Designing a minibinder against an Arc family DNA-binding protein

The target is an Arc family DNA-binding protein from Martelella lutilitoris.

Target sequence: MQTDIAPFGLRMQAPLKEKIKEAAEKNGRSMNAEIIYRLEEYDKLSAALDFAMINGDRAHQFARTASTALTKVVEESTEITNQWVDLARNQEEMAQLFNNFVESDNNAKMSDEKYEIVVKFAEKFKRTYDNITKTREIIEKYHDITEEDATEEK

Starting binder sequence: SEMIEILEEMLKMEGISEKIKEKIRKLIEKIKELEESGELDGDAMLEIMMEMLDILDDQAEEIEKKI

Here is the predicted structure of the unmutated complex.
Amino acid sequence: MQTDIAPFGLRMQAPLKEKIKEAAEKNGRSMNAEIIYRLEEYDKLSAALDFAMINGDRAHQFARTASTALTKVVEESTEITNQWVDLARNQEEMAQLFNNFVESDNNAKMSDEKYEIVVKFAEKFKRTYDNITKTREIIEKYHDITEEDATEEK
Amino acid sequence: SEMIEILEEMLKMEGISEKIKEKIRKLIEKIKELEESGELDGDAMLEIMMEMLDILDDQAEEIEKKI
């Protein structure tokens, strides 16, 4: 720990010398101690900045990748929802045609077959609306998140 | 004819496979023949409705595969 430290001369522009002198006095150190502190502090700050920049870049890259994936999920879920809605519309139109047939037909022999078809339409409506609900929940879950991120980045 | 209109609109939809479209086309031709011959009775109507239900099931299955 104890070493023989030879002196050397250091030339400084006057404004910098006065700045260091004032800081040394404020901090209760010699000029030499103030210079050494600043040189050591620069190494610490430079390393901390490098570390923060690397981690910041990694976090931004991760956020962009996640945002892109979420946008794709919302777009695909919207397309699938539209297809289920189109199917539901076709099911409603066909069910209406069947109801008109049932109301106009007096053949009691066919009542079991008519009932079976009504049950099948009911099952299809339930399936379709359950799937619309699932895909809409996905869209709502991620739509608010993606819009908030875009707004904050501006 | 309302049945045919609904089926023709389904042929225009995006996302319906050619397999399903072929079933729809065959059903349209069957309905047209029954209407022209006057043979669209209650038994024929029930059969047509069951074929429509099969087409709807096929469409639902294809949408589910995309998930």

Every structure and outcome described here is a model's prediction, not an experimental result.

We begin with L46I, in the binder's third helix, where Leu46 rests against the target's Phe98, Phe101, Met110 and Glu113. The L46I variant shows better predicted binding than the starting design and becomes the baseline. Ile46 gives up Phe98, keeps the other three partners and reaches the target's Ile117. Isoleucine is as large as leucine but branches closer to the backbone, a shape that may fit this mostly hydrophobic patch better.

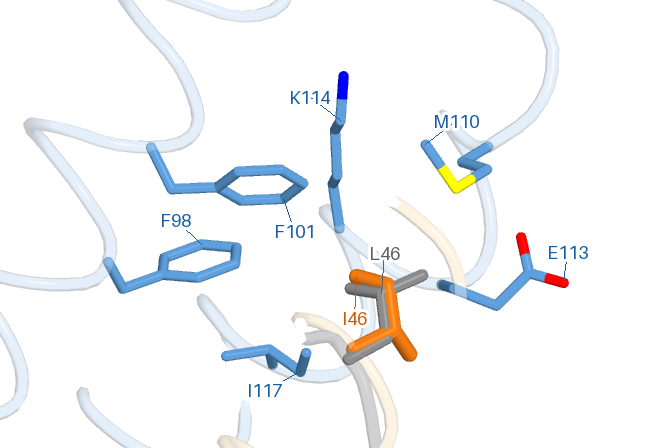
L46I among the target's Phe98, Phe101, Met110, Glu113 and Ile117, with the old side chain gray, the new one orange and target residues blue. Here and below, any dashes link polar atoms that lie close in one sampled model; the description keeps to bonds found in a majority of the models.

Further along the same helix, E61N replaces a glutamate that only grazes the target's Arg127. This variant is expected to bind about as well as the baseline, so it is not kept. Asn61 makes a hydrogen bond to Arg127, but the binder's Ile46 loses the target's Phe101 and its Gln59 loses a hydrogen bond to the target's Asn90. Gains and losses may simply cancel.

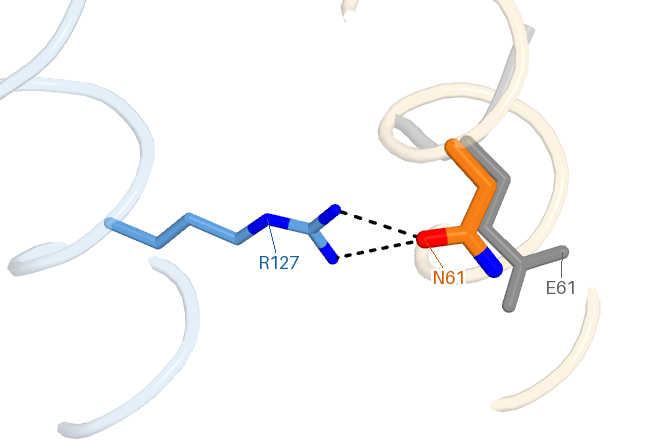
E61N beside the target's Arg127.

Now consider E2R, L56I, E61N and E64R together. In the first helix, Glu2 touches the target's Leu97, while in the third, Leu56 nestles among its Leu87, Asn90, Gln91, Met94 and Lys124. The binder's Glu61 lies near the target's Arg127, and Glu64 forms a salt bridge with that arginine while leaning on the target's Trp84. The combination likely disfavors complex formation and is dropped. The binder shifts: Arg2 pairs with the target's Glu93, Asn61 and Arg64 hydrogen-bond to its Asn131, and Ile56 touches only its Asn90 and Thr128. The new polar contacts apparently cannot repay the lost packing and the lost bridge to Arg127.

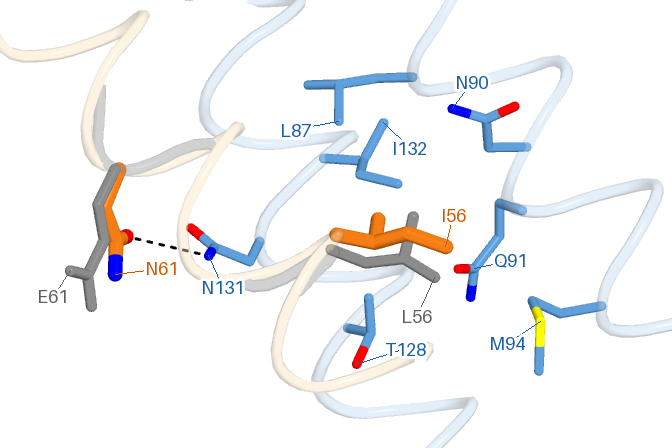
L56I and E61N, with the old binder laid onto the new pose, near the target's Leu87, Asn90, Met94, Thr128 and Asn131.

Another variant combines I46L, L56D, E64W and I67V. It alters Ile46 by the target's Phe101, Leu56 by its Leu87 and Met94, Glu64 by its Arg127, and the terminal Ile67, which contacts its Ile80. This set is predicted to underperform the baseline by a wide margin. Asp56 gains a hydrogen bond to the target's Gln91 and a salt bridge to its Lys124, but leaves Met94. Trp64 cannot form the bridge to Arg127, and Val67 hardly reaches Ile80. Putting a charge in a partly hydrophobic site is a plausible cost, though no mutation is isolated here.

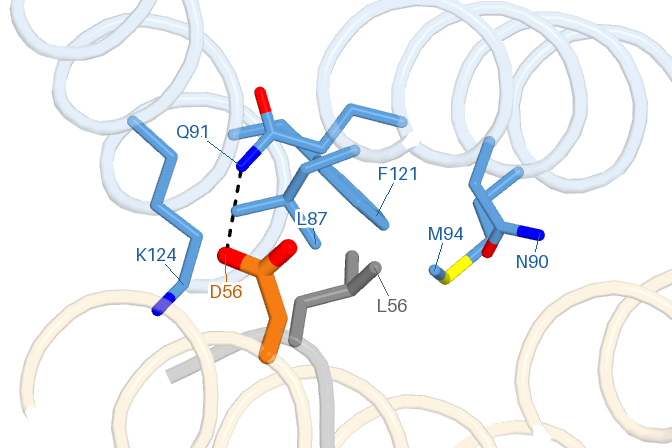
L56D among the target's Leu87, Asn90, Gln91, Met94 and Lys124.

Next come I6H, I46F, E64S and K66T. Ile6, in the first helix, lies against the target's Glu93 and Leu97, and Lys66 hydrogen-bonds to its Gln83; Ile46 and Glu64 have the partners we have already met. In the prediction, this variant performs far worse than the baseline. No reliable bound arrangement emerges, so we cannot inspect new contacts. Phenylalanine may crowd its site, and the other replacements may sacrifice packing or polar bonds.

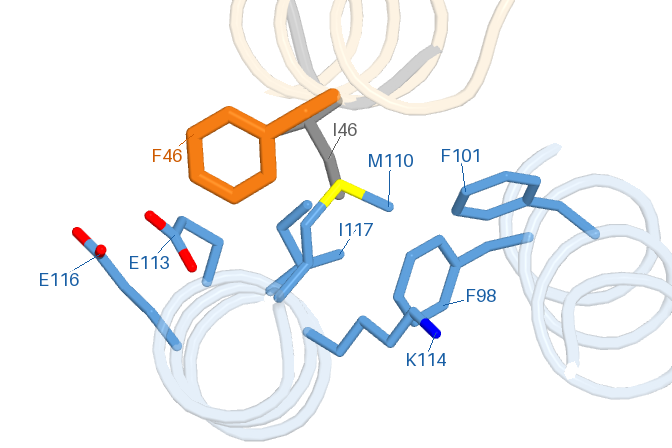
I46F laid onto the earlier design's pose, near the target's Phe98, Phe101, Met110 and Ile117.

Q59N shortens one side chain in the third helix by a single methylene group. Gln59 contacts the target's Leu87 and hydrogen-bonds to its Asn90. The variant shows much poorer predicted binding, and the model cannot place it with confidence. Asparagine may be too short to reach those partners, and it is also less favorable in a helix than glutamine.

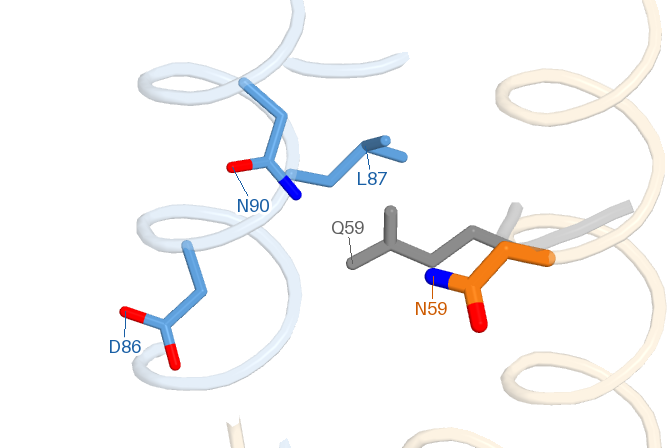
Q59N laid onto the earlier design's pose, near the target's Asp86, Leu87 and Asn90.

In the first helix, L7V trims a leucine that just brushes the target's Met94. This variant is predicted to bind less avidly than the baseline. Val7 has no consistent target contact. Although the binder's Asp57 gains a salt bridge to the target's Arg127, its Leu56 loses the target's Leu87 and Asn90, and its Gln59 loses the bond to Asn90. Leu7 may therefore matter indirectly, by supporting the binder's helices.

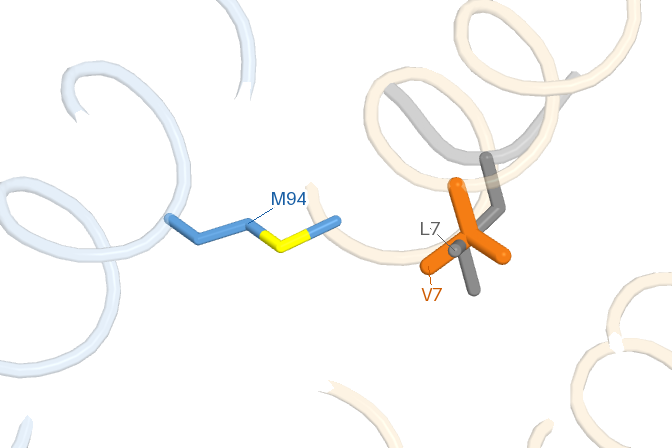
L7V beside the target's Met94.

We turn to M49V, M50E, E61D and I67M. In the third helix, Met49 touches the target's Phe98 and Phe121, Met50 its Glu116 and Ile117, and Glu61 only the edge of its Arg127. The terminal Ile67 meets the target's Ile80. Together these mutations likely favor complex formation, and all four enter the baseline. Val49 keeps both aromatic partners and adds Ile117, which Glu50 also touches. Asp61 forms a salt bridge with Arg127, and the longer Met67 extends from Ile80 to the target's Trp84, Asn131 and Thr135. Broader packing and an extra charge pair could both contribute, but we cannot divide the credit.

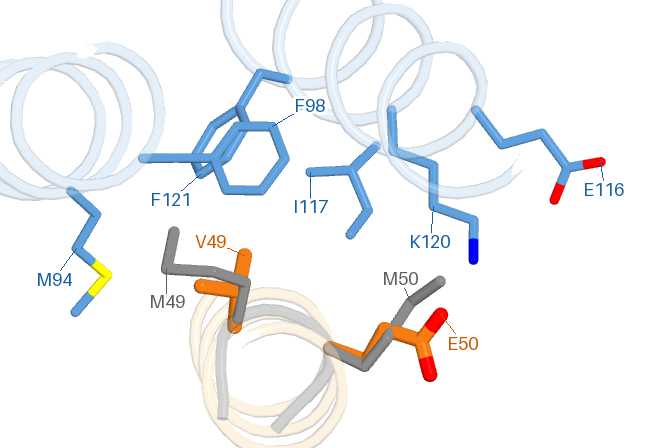
M49V and M50E near the target's Phe98, Glu116, Ile117 and Phe121.

The set I46L, V49M, E50M and M67I restores four starting residues while retaining Asp61. Ile46, Val49 and Glu50 all touch the target's Ile117, and Met67 lies by its Ile80 and Trp84. This variant is predicted to fall short of the baseline. Leu46 and Met49 both lose Ile117, Met49 also loses the target's Phe121, and Ile67 reaches only Ile80. Asp61 by itself thus seems insufficient to account for the baseline's standing.

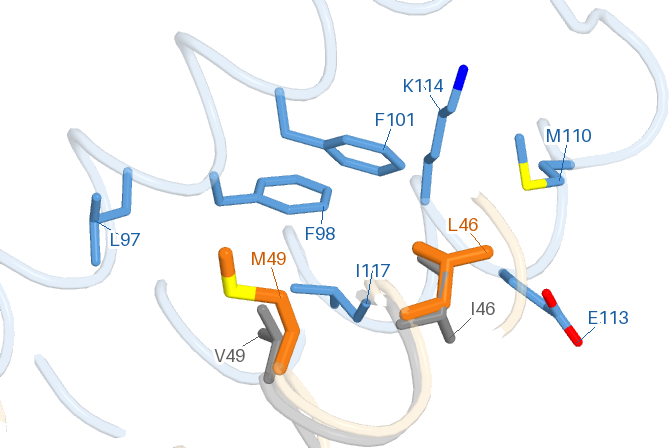
I46L and V49M near the target's Leu97, Phe98, Phe101 and Ile117.

E2F places an aromatic ring near the binder's amino terminus, where Glu2 now makes only slight contact with the target's Leu97. Against the target, this variant is predicted to perform far worse than the baseline. The model finds no dependable complex, and so small an original contact does not explain so large a loss.

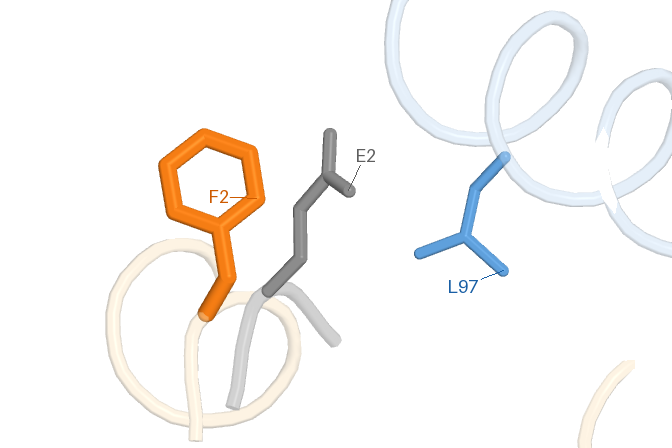
E2F laid onto the earlier design's pose, beside the target's Leu97.

D43E, M45L, D57S and D61N all fall in the third helix. Asp43 sits near the target's similarly charged Glu113, and Met45 covers its Leu97 and Phe101. Asp57 and Asp61 form salt bridges with the target's Lys124 and Arg127, respectively. The variant shows much weaker predicted binding, with no trustworthy pose. Neutralizing both salt-bridging aspartates is a reasonable suspect, although the other two mutations may share the blame.

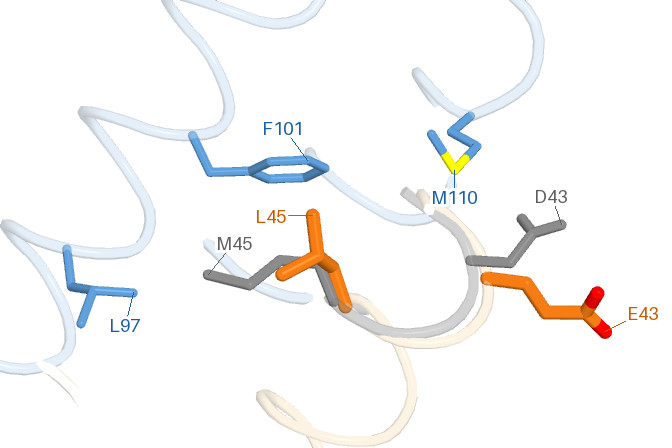
M45L and D43E laid onto the earlier design's pose, near the target's Leu97, Phe101 and Met110.

Now take E50M, D57E, Q59M and K66L. The binder's Glu50 contacts the target's Ile117, Asp57 pairs with its Lys124, Gln59 rests on its Leu87, and Lys66 touches its Ile80 while hydrogen-bonding to its Gln83. This variant is expected to bind far less avidly than the baseline. Its placement is uncertain, so any explanation is tentative. Leucine cannot supply the side-chain bond to Gln83, and glutamate keeps the charge at position 57 but changes its reach.

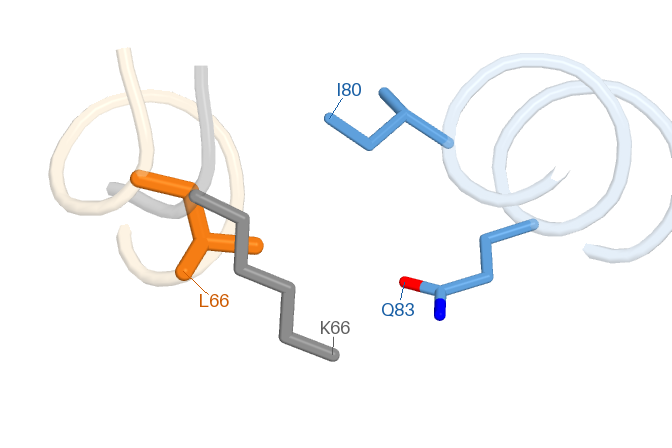
K66L laid onto the earlier design's pose, near the target's Ile80 and Gln83.

D43K reverses the charge of Asp43, the binder residue close to the target's Glu113. It likely leaves complex formation unaffected, and the baseline keeps its aspartate. Lys43 forms no salt bridge and merely skims the target's Met110. The apparent repulsion probably costs little, perhaps because water screens charges at the edge of the interface.

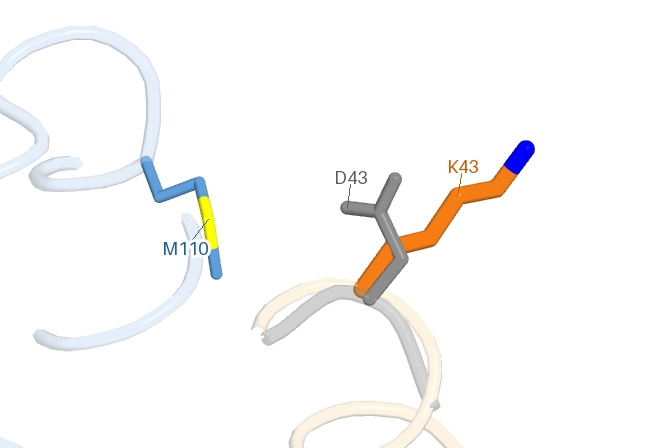
D43K beside the target's Met110.

M3W enlarges a first-helix residue, Met3, that lies against the target's Leu97. The variant is predicted to match the baseline and is not carried forward. Trp3 keeps Leu97 and adds the target's Phe98, while the binder's Met10 loses the target's Met94. There seems to be room for a large ring here, but no net benefit from it.

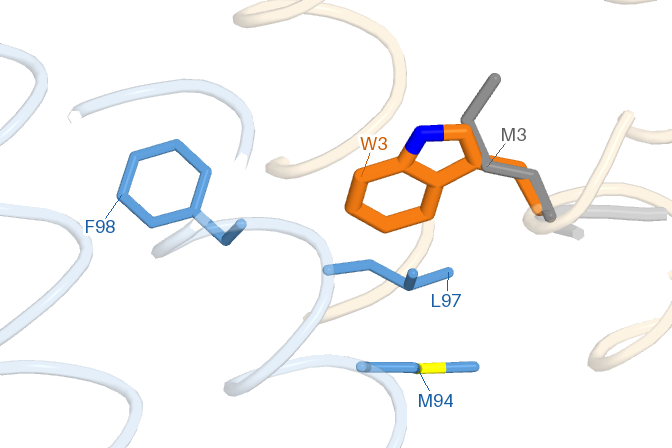
M3W near the target's Met94, Leu97 and Phe98.

V49A, L56A, D57N and E64Q shrink two hydrophobic residues and neutralize two acids in the third helix. Val49 meets the target's Phe98, Ile117 and Phe121, and Leu56 sits between its Leu87 and Met94. Asp57 and Glu64 pair with the target's Lys124 and Arg127. This variant is computed to perform far worse than the baseline, and no convincing complex forms in the model. The alanines probably leave gaps, while the amides cannot make salt bridges.

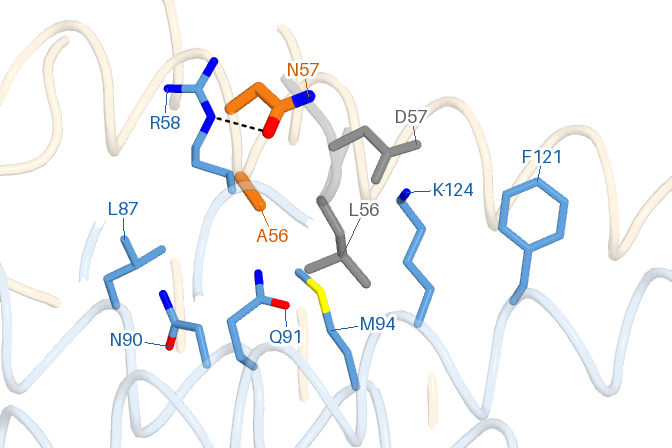
L56A and D57N near the target's Leu87, Asn90, Met94 and Lys124.

Consider also D43I, Q59M, D61E and K66L. The binder's Asp43 neighbors the target's Glu113, Gln59 contacts its Leu87, Asp61 pairs with its Arg127, and Lys66 bonds to its Gln83. The variant shows much poorer predicted binding, again without a reliable pose. Q59M and K66L have now appeared together in two strongly disfavored variants, which casts suspicion on them without proving either responsible.

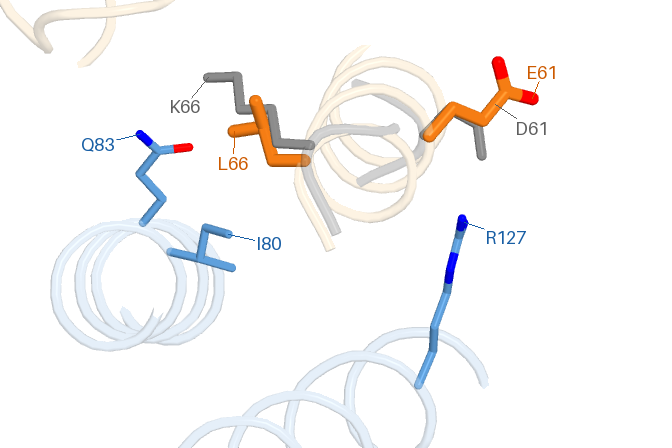
K66L and D61E laid onto the earlier design's pose, near the target's Ile80, Gln83 and Arg127.

The best design overall carries L46I, M49V, M50E, E61D and I67M. It is predicted to bind far better than the starting design, and its interface is modelled with confidence.

Final binder sequence: SEMIEILEEMLKMEGISEKIKEKIRKLIEKIKELEESGELDGDAMIEIVEEMLDILDDQADEIEKKM

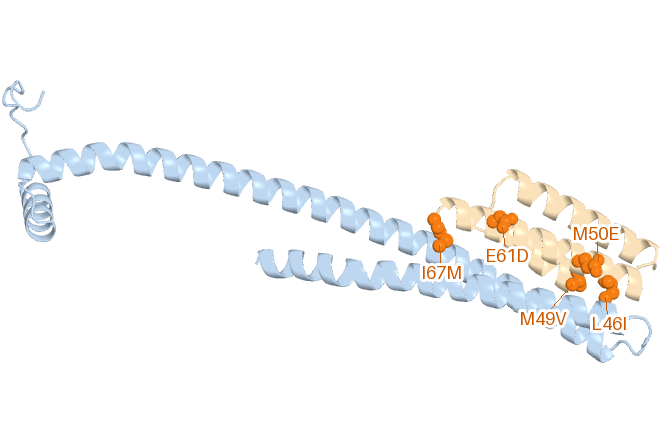
The whole final complex, with the target pale blue, the binder pale orange and side chains that differ from the start as orange spheres.

What does this target want from a binder? The predictions favor a long helix with well-fitted hydrophobic side chains. The binder's Met45, Ile46, Val49 and Leu53 cover the patch formed by the target's Phe98, Phe101, Ile117 and Phe121, with the clearest evidence for isoleucine at position 46. Leu56 fills the site by the target's Leu87 and Met94, while Ile63 and the long, flexible Met67 lie against its Trp84. From the first helix, Met3, Ile6 and Met10 add packing along the target's Met94 and Leu97.

The predictions also favor acids at binder positions 57, 61 and 64, facing the target's Lys124 and Arg127, along with glutamine at 59 and lysine at 66, although much of this evidence comes from combined mutations. Binder positions 3 and 43 tolerate the single changes tried. The changes to avoid are shortening Gln59 or Leu7, placing phenylalanine at position 2, and making combinations that disturb Leu56 or remove the salt bridges.